Designing a nanobody against a Corynebacterium DUF3168 protein

This site on a DUF3168 domain-containing protein from Corynebacterium mixes acidic side chains with hydrophobic ones and a few basic ones. A binder has to cover the greasy patches without stranding charged groups away from water or a partner. Every structure and outcome here is a computed view of the interface, and none comes from a laboratory measurement.

Target sequence: MTDQRWGFPAHDDVVMNLLEDTFDTELVWVGSWEPDQDTADEYLATVIVTDNGYNTIDEERWATVEIEVQAEKRADAKRLAAEVATVLNALPGRDVRGVLVDDVVENTGPRMVGDIDHTKRTYGMVYTLAFRKQIVEGD

Starting nanobody: QVQLVESGGGLVQPGRSLRLSCAASGYAVSRITMAWYRQAPGKQRELVASIYKNGITNYADSVKGRFTISRDNGKNTVYLQMNSLKPEDTAVYYCNVFLTDYWGQGTQVTVSS

Residues are numbered sequentially along each chain, without an antibody numbering scheme. Each mutant is built on and compared with the template, the best design so far. Substitutions are always in the nanobody.

1. Changing tyrosine 52 to threonine and lysine 53 to histidine, both in CDR2, is predicted to destabilize the complex greatly. In the template, Tyr52 lies against the target's Thr22, Phe23 and Val87 and hydrogen bonds to Glu83, while Lys53 bonds to the target backbone at Glu20, Thr22 and Phe23. The mutant has no reliable placement. Shorter side chains probably cannot maintain this network, though either substitution could be responsible.

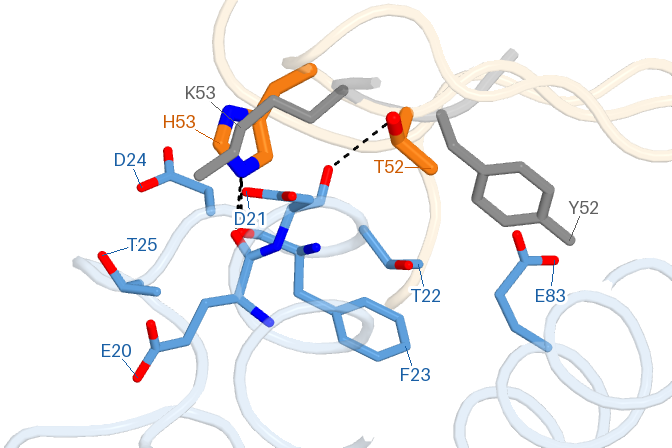
Tyrosine 52 to threonine and lysine 53 to histidine near target Glu20 through Thr25 and Glu83, with old side chains gray, new ones orange and target residues blue. Throughout, dashed lines are the polar contacts of just the one model drawn; the text counts only contacts that most of the models share.

2. With asparagine 54 to tyrosine in CDR2 and aspartate 101 to asparagine in CDR3, the mutant scores far below the template. Asn54 normally makes a backbone hydrogen bond with target Asp21 and another bond to Thr22, and Asp101 pairs with target Lys73. The pair adds bulk at one spot and removes charge at the other, and no dependable pose emerges to show which matters.

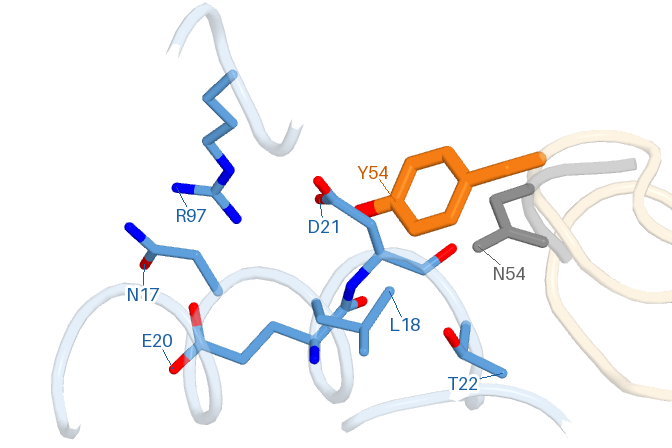
Asparagine 54 to tyrosine, laid onto the template's pose, near target Leu18, Asp21 and Thr22.

3. Threonine 33 to alanine in CDR1, together with aspartate 101 to glycine, leaves predicted binding about the same. Thr33 only grazes target Thr22 and Phe23, and alanine still brushes Thr22. Glycine gives up the salt bridge to target Lys73, while the nanobody's Ile56 picks up contact with target Arg94. The bridge seems dispensable, which casts suspicion on Tyr54 in the previous mutant.

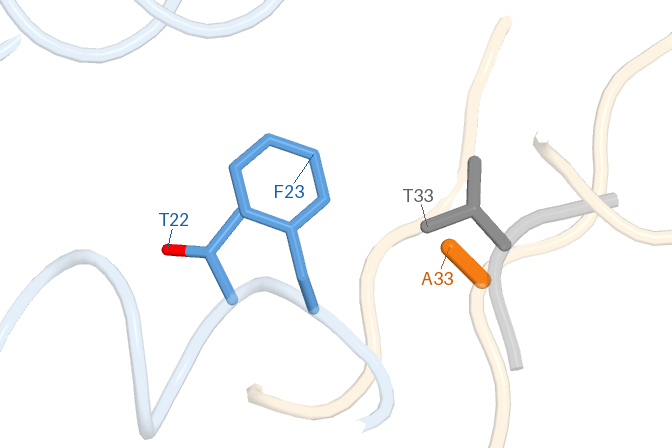
Threonine 33 to alanine beside target Thr22 and Phe23.

4. Isoleucine 32 to threonine, in CDR1, is predicted to bind better. Both side chains rest against target Asp24, and a small polar group is plausibly a better neighbor for a carboxylate than a hydrocarbon is. Elsewhere, Ile56 gains contact with target Arg94 and Asn54 loses its hydrogen bond to target Thr22. This mutant becomes the template.

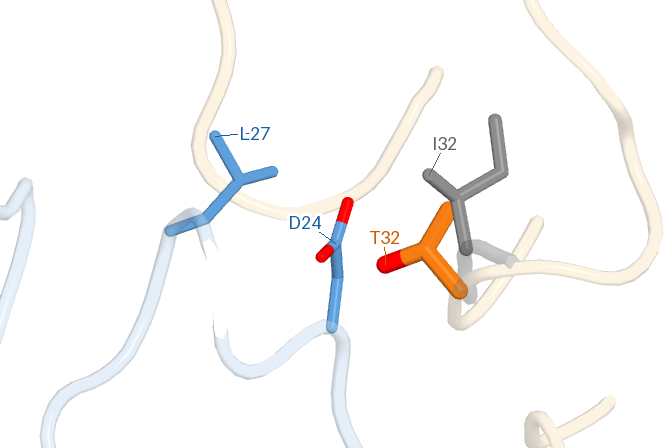
Isoleucine 32 to threonine near target Asp24 and Leu27.

5. When serine 50 goes to arginine and asparagine 54 to arginine, both in CDR2, the modelled interaction gets much weaker. Ser50 hydrogen bonds to target Glu83 and Asn54 sits against target Asp21, so positive charges might seem a natural match. Yet the mutant finds no convincing pose. One or both arginines may be too long for these close quarters.

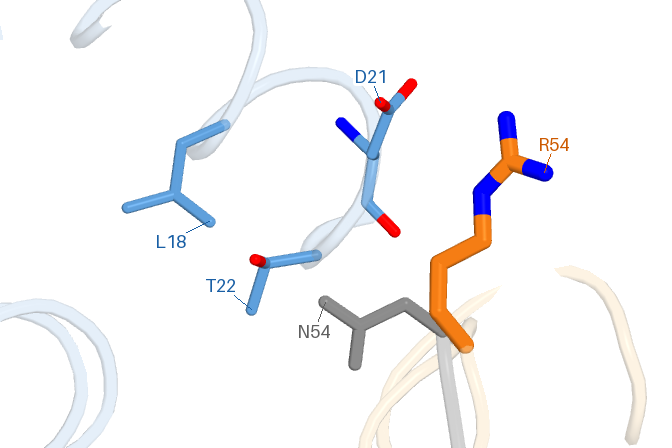
Asparagine 54 to arginine, laid onto the template's pose, near target Leu18, Asp21 and Thr22.

6. Serine 50 to histidine on its own is computed to be strongly unfavorable. It replaces the small hydroxyl that bonds to target Glu83, and the nanobody's position again becomes uncertain. A rigid ring may fit poorly here, though there are no trustworthy new contacts to confirm that.

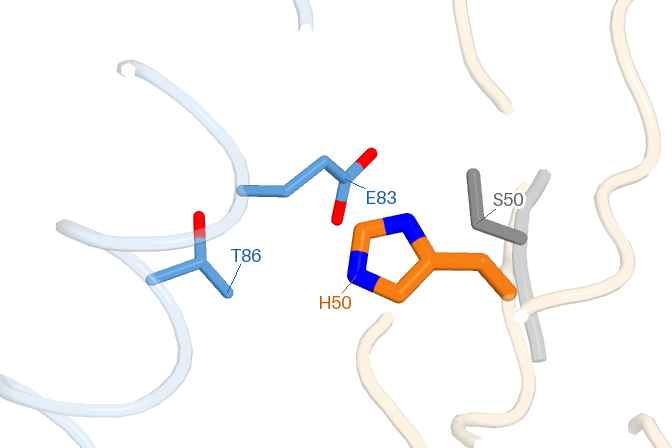
Serine 50 to histidine near target Glu83 and Thr86.

7. Asparagine 96 to isoleucine, at the base of CDR3, is predicted to bind worse. Asn96 only skims target Arg79, and isoleucine makes no consistent contact. So small a change in contacts explains little. A branched hydrophobic group may suit the nearby charge, or the loop's shape, less well.

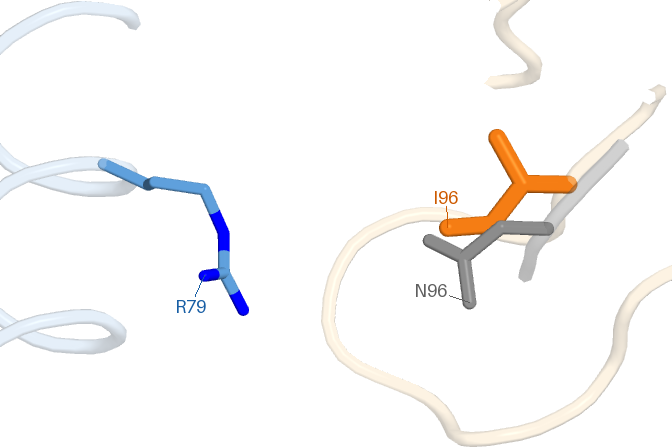
Asparagine 96 to isoleucine near target Arg79.

8. The mutant carrying tyrosine 27 to lysine, in CDR1, scores above the template. Tyrosine offers one hydrogen bond to target Asp24, whereas lysine forms salt bridges with both Asp24 and Glu26, a likely source of the gain on this acidic loop. Nanobody Thr32 now bonds to Asp24 too, although Arg31 loses its own bridge there. Tyr52 also gains contact with target Phe23, and Asp101 with target Lys73. Lys27 is carried forward.

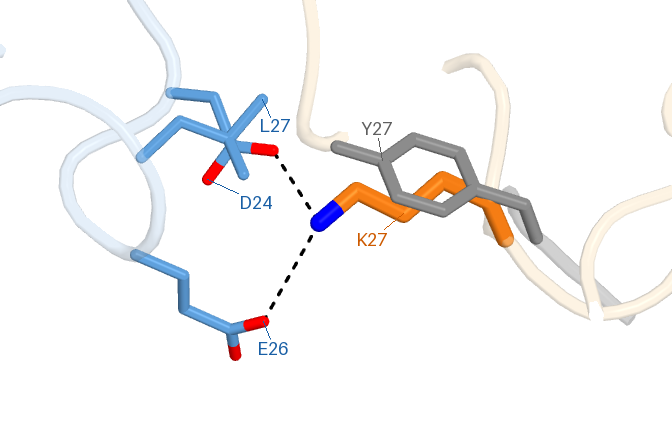
Tyrosine 27 to lysine near target Asp24, Glu26 and Leu27.

9. Aspartate 101 to glutamate makes no real difference to the predicted interaction. Either acid forms the salt bridge with target Lys73, so the extra methylene appears to add nothing. The template keeps aspartate.

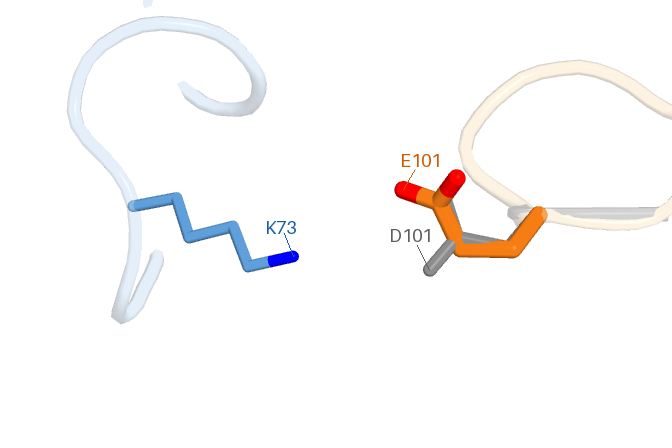
Aspartate 101 to glutamate beside target Lys73.

10. Threonine 100 to aspartate, in CDR3, is predicted to destabilize the complex severely. Threonine lightly touches target Leu27 and Leu44, and aspartate reaches only Leu27. Nanobody Tyr37 gains a hydrogen bond to target Arg79, but Lys27 loses its bridge to target Glu26. A carboxylate is probably costly beside leucines, which offer nothing to replace its surrounding water.

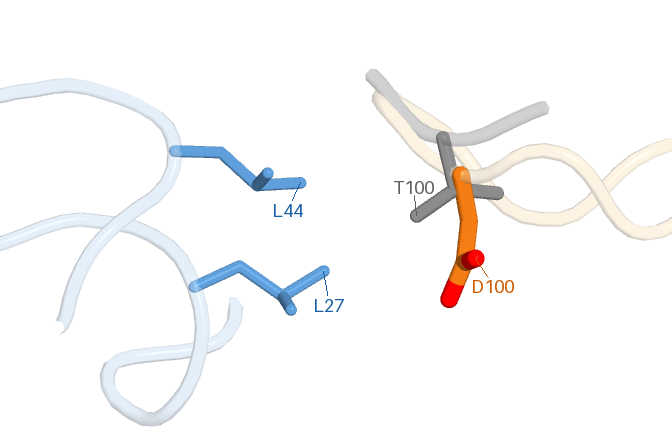
Threonine 100 to aspartate near target Leu27 and Leu44.

11. Arginine 31 to lysine in CDR1, paired with asparagine 96 to glycine, scores level with the template. Arg31 now makes only glancing contact with target Asp24 and Glu26, and lysine keeps the charge while grazing Asp24. Neither residue at position 96 touches the target consistently, suggesting that the earlier penalty comes from adding isoleucine more than from losing asparagine. Neither substitution is kept.

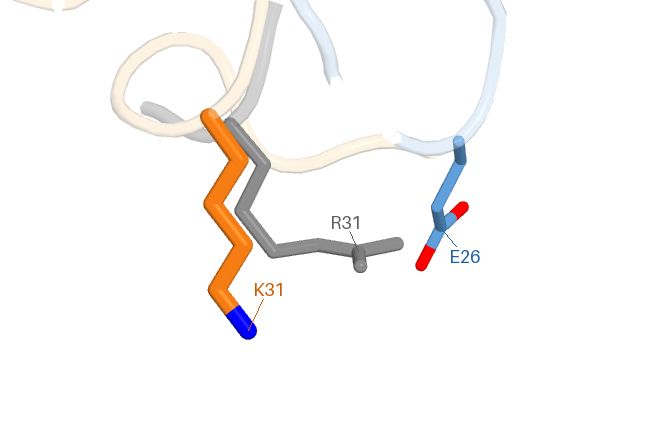
Arginine 31 to lysine near target Glu26.

12. Combining threonine 33 to valine with threonine 100 to leucine makes the modelled interaction stronger. Valine trades a hydrogen bond to the backbone of target Thr22 for packing against Phe23, and leucine turns a faint touch on target Leu27 into firm contact. Both put hydrocarbon against hydrocarbon, though their contributions cannot be separated. Nanobody Tyr52 loses contact with Phe23, and Asp101 its bridge to target Lys73. Both substitutions enter the template.

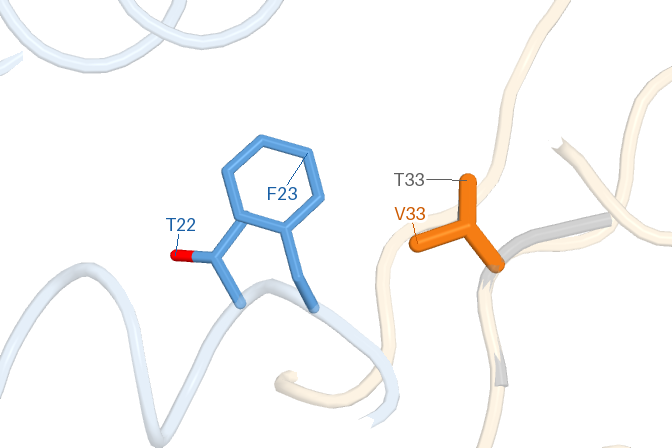
Threonine 33 to valine beside target Thr22 and Phe23.

13. Tyrosine 52 to tryptophan is predicted to bind far worse. Like tyrosine, tryptophan lies against target Thr22 and Val87 and hydrogen bonds to Glu83. It even adds contact with target Thr86, and the bridge from Asp101 to target Lys73 returns. These contacts do not account for the drop, though the larger ring may strain the fit.

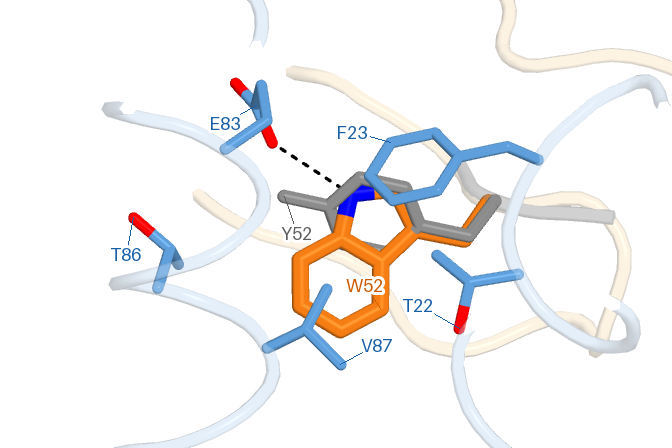
Tyrosine 52 to tryptophan among target Thr22, Phe23, Glu83, Thr86 and Val87.

14. Leucine 99 to glycine, in CDR3, is computed to be highly unfavorable. Leucine rests on target Asp76 and Leu80, while glycine merely brushes Leu27 and Leu44. The neighboring Phe98 loses contact with target Phe23 and Glu83, and Thr32 loses its bond to target Asp24. New contacts from Tyr52 and Asn54 to target Phe23 and Thr22, respectively, do not compensate. Leu99 probably both covers target surface and holds its loop in shape.

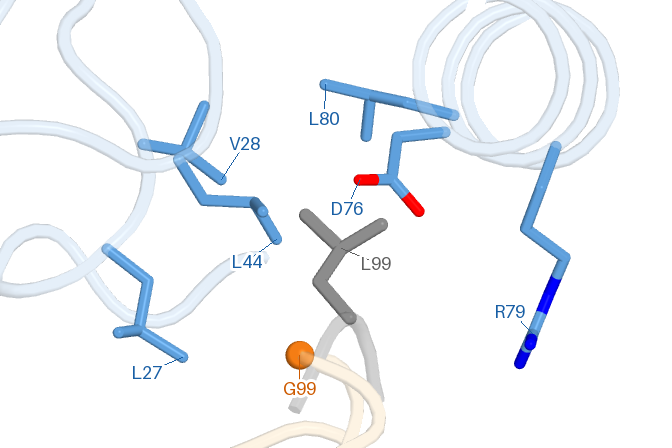
Leucine 99 to glycine near target Leu27, Leu44, Asp76 and Leu80.

15. Serine 50 to glutamate with isoleucine 56 to tryptophan, both in CDR2, is predicted to stabilize the complex. Isoleucine rests only on target Arg94, but tryptophan spreads across Leu18, Val87, Ala90 and Leu91 as well, and Tyr52 regains target Phe23. Glu50 puts a negative charge near target Glu83, which serine hardly touches in this template. The ring's broad coverage may outweigh that repulsion, but neither substitution is tested alone. Both are kept.

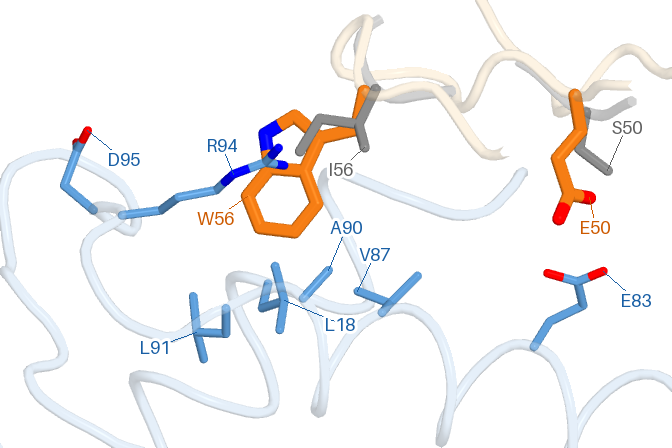
Isoleucine 56 to tryptophan and serine 50 to glutamate near target Leu18, Glu83, Val87, Ala90, Leu91 and Arg94.

This last mutant is the best overall and is predicted to bind far better than the starting nanobody, with a confidently modelled interface. It carries Lys27, Thr32, Val33, Glu50, Trp56 and Leu100.

Final nanobody: QVQLVESGGGLVQPGRSLRLSCAASGKAVSRTVMAWYRQAPGKQRELVAEIYKNGWTNYADSVKGRFTISRDNGKNTVYLQMNSLKPEDTAVYYCNVFLLDYWGQGTQVTVSS

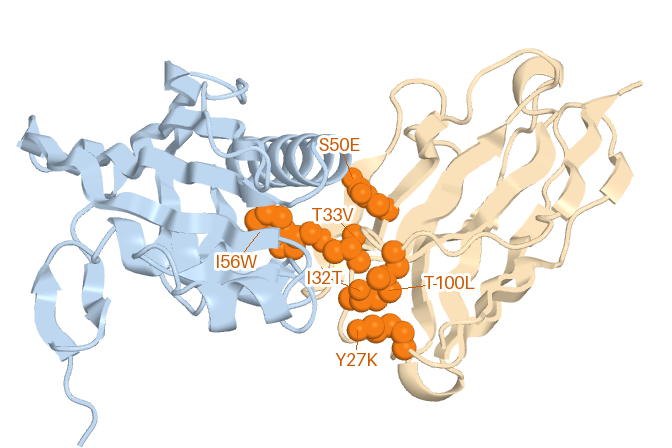
The final complex, with the target pale blue, the nanobody pale orange and side chains that differ from the start as orange spheres.

The predictions favor a binder that matches this target patch by patch. In CDR1, they favor a positive charge at 27 and a small polar residue at 32, facing target Asp24 and Glu26. In CDR2, the best design retains Tyr52 against target Glu83 and Val87, with Lys53 and Asn54 along the target backbone from Glu20 to Phe23. Hydrophobic side chains supply much of the rest: Val33 and Phe98 on target Phe23, Leu99 by target Asp76 and Leu80, Leu100 on target Leu27, and Trp56 over the patch around target Leu91. The nanobody's salt bridge to target Lys73 looks optional.

The predictions argue against histidine at nanobody position 50, tryptophan at 52, isoleucine at 96, glycine at 99 and aspartate at 100. Shortening 52 and 53 together also fares badly, as do mutants with arginine at 50 or a large residue at 54, though those appear only in pairs. Glu50 is accepted alongside Trp56, with no evidence that it helps by itself.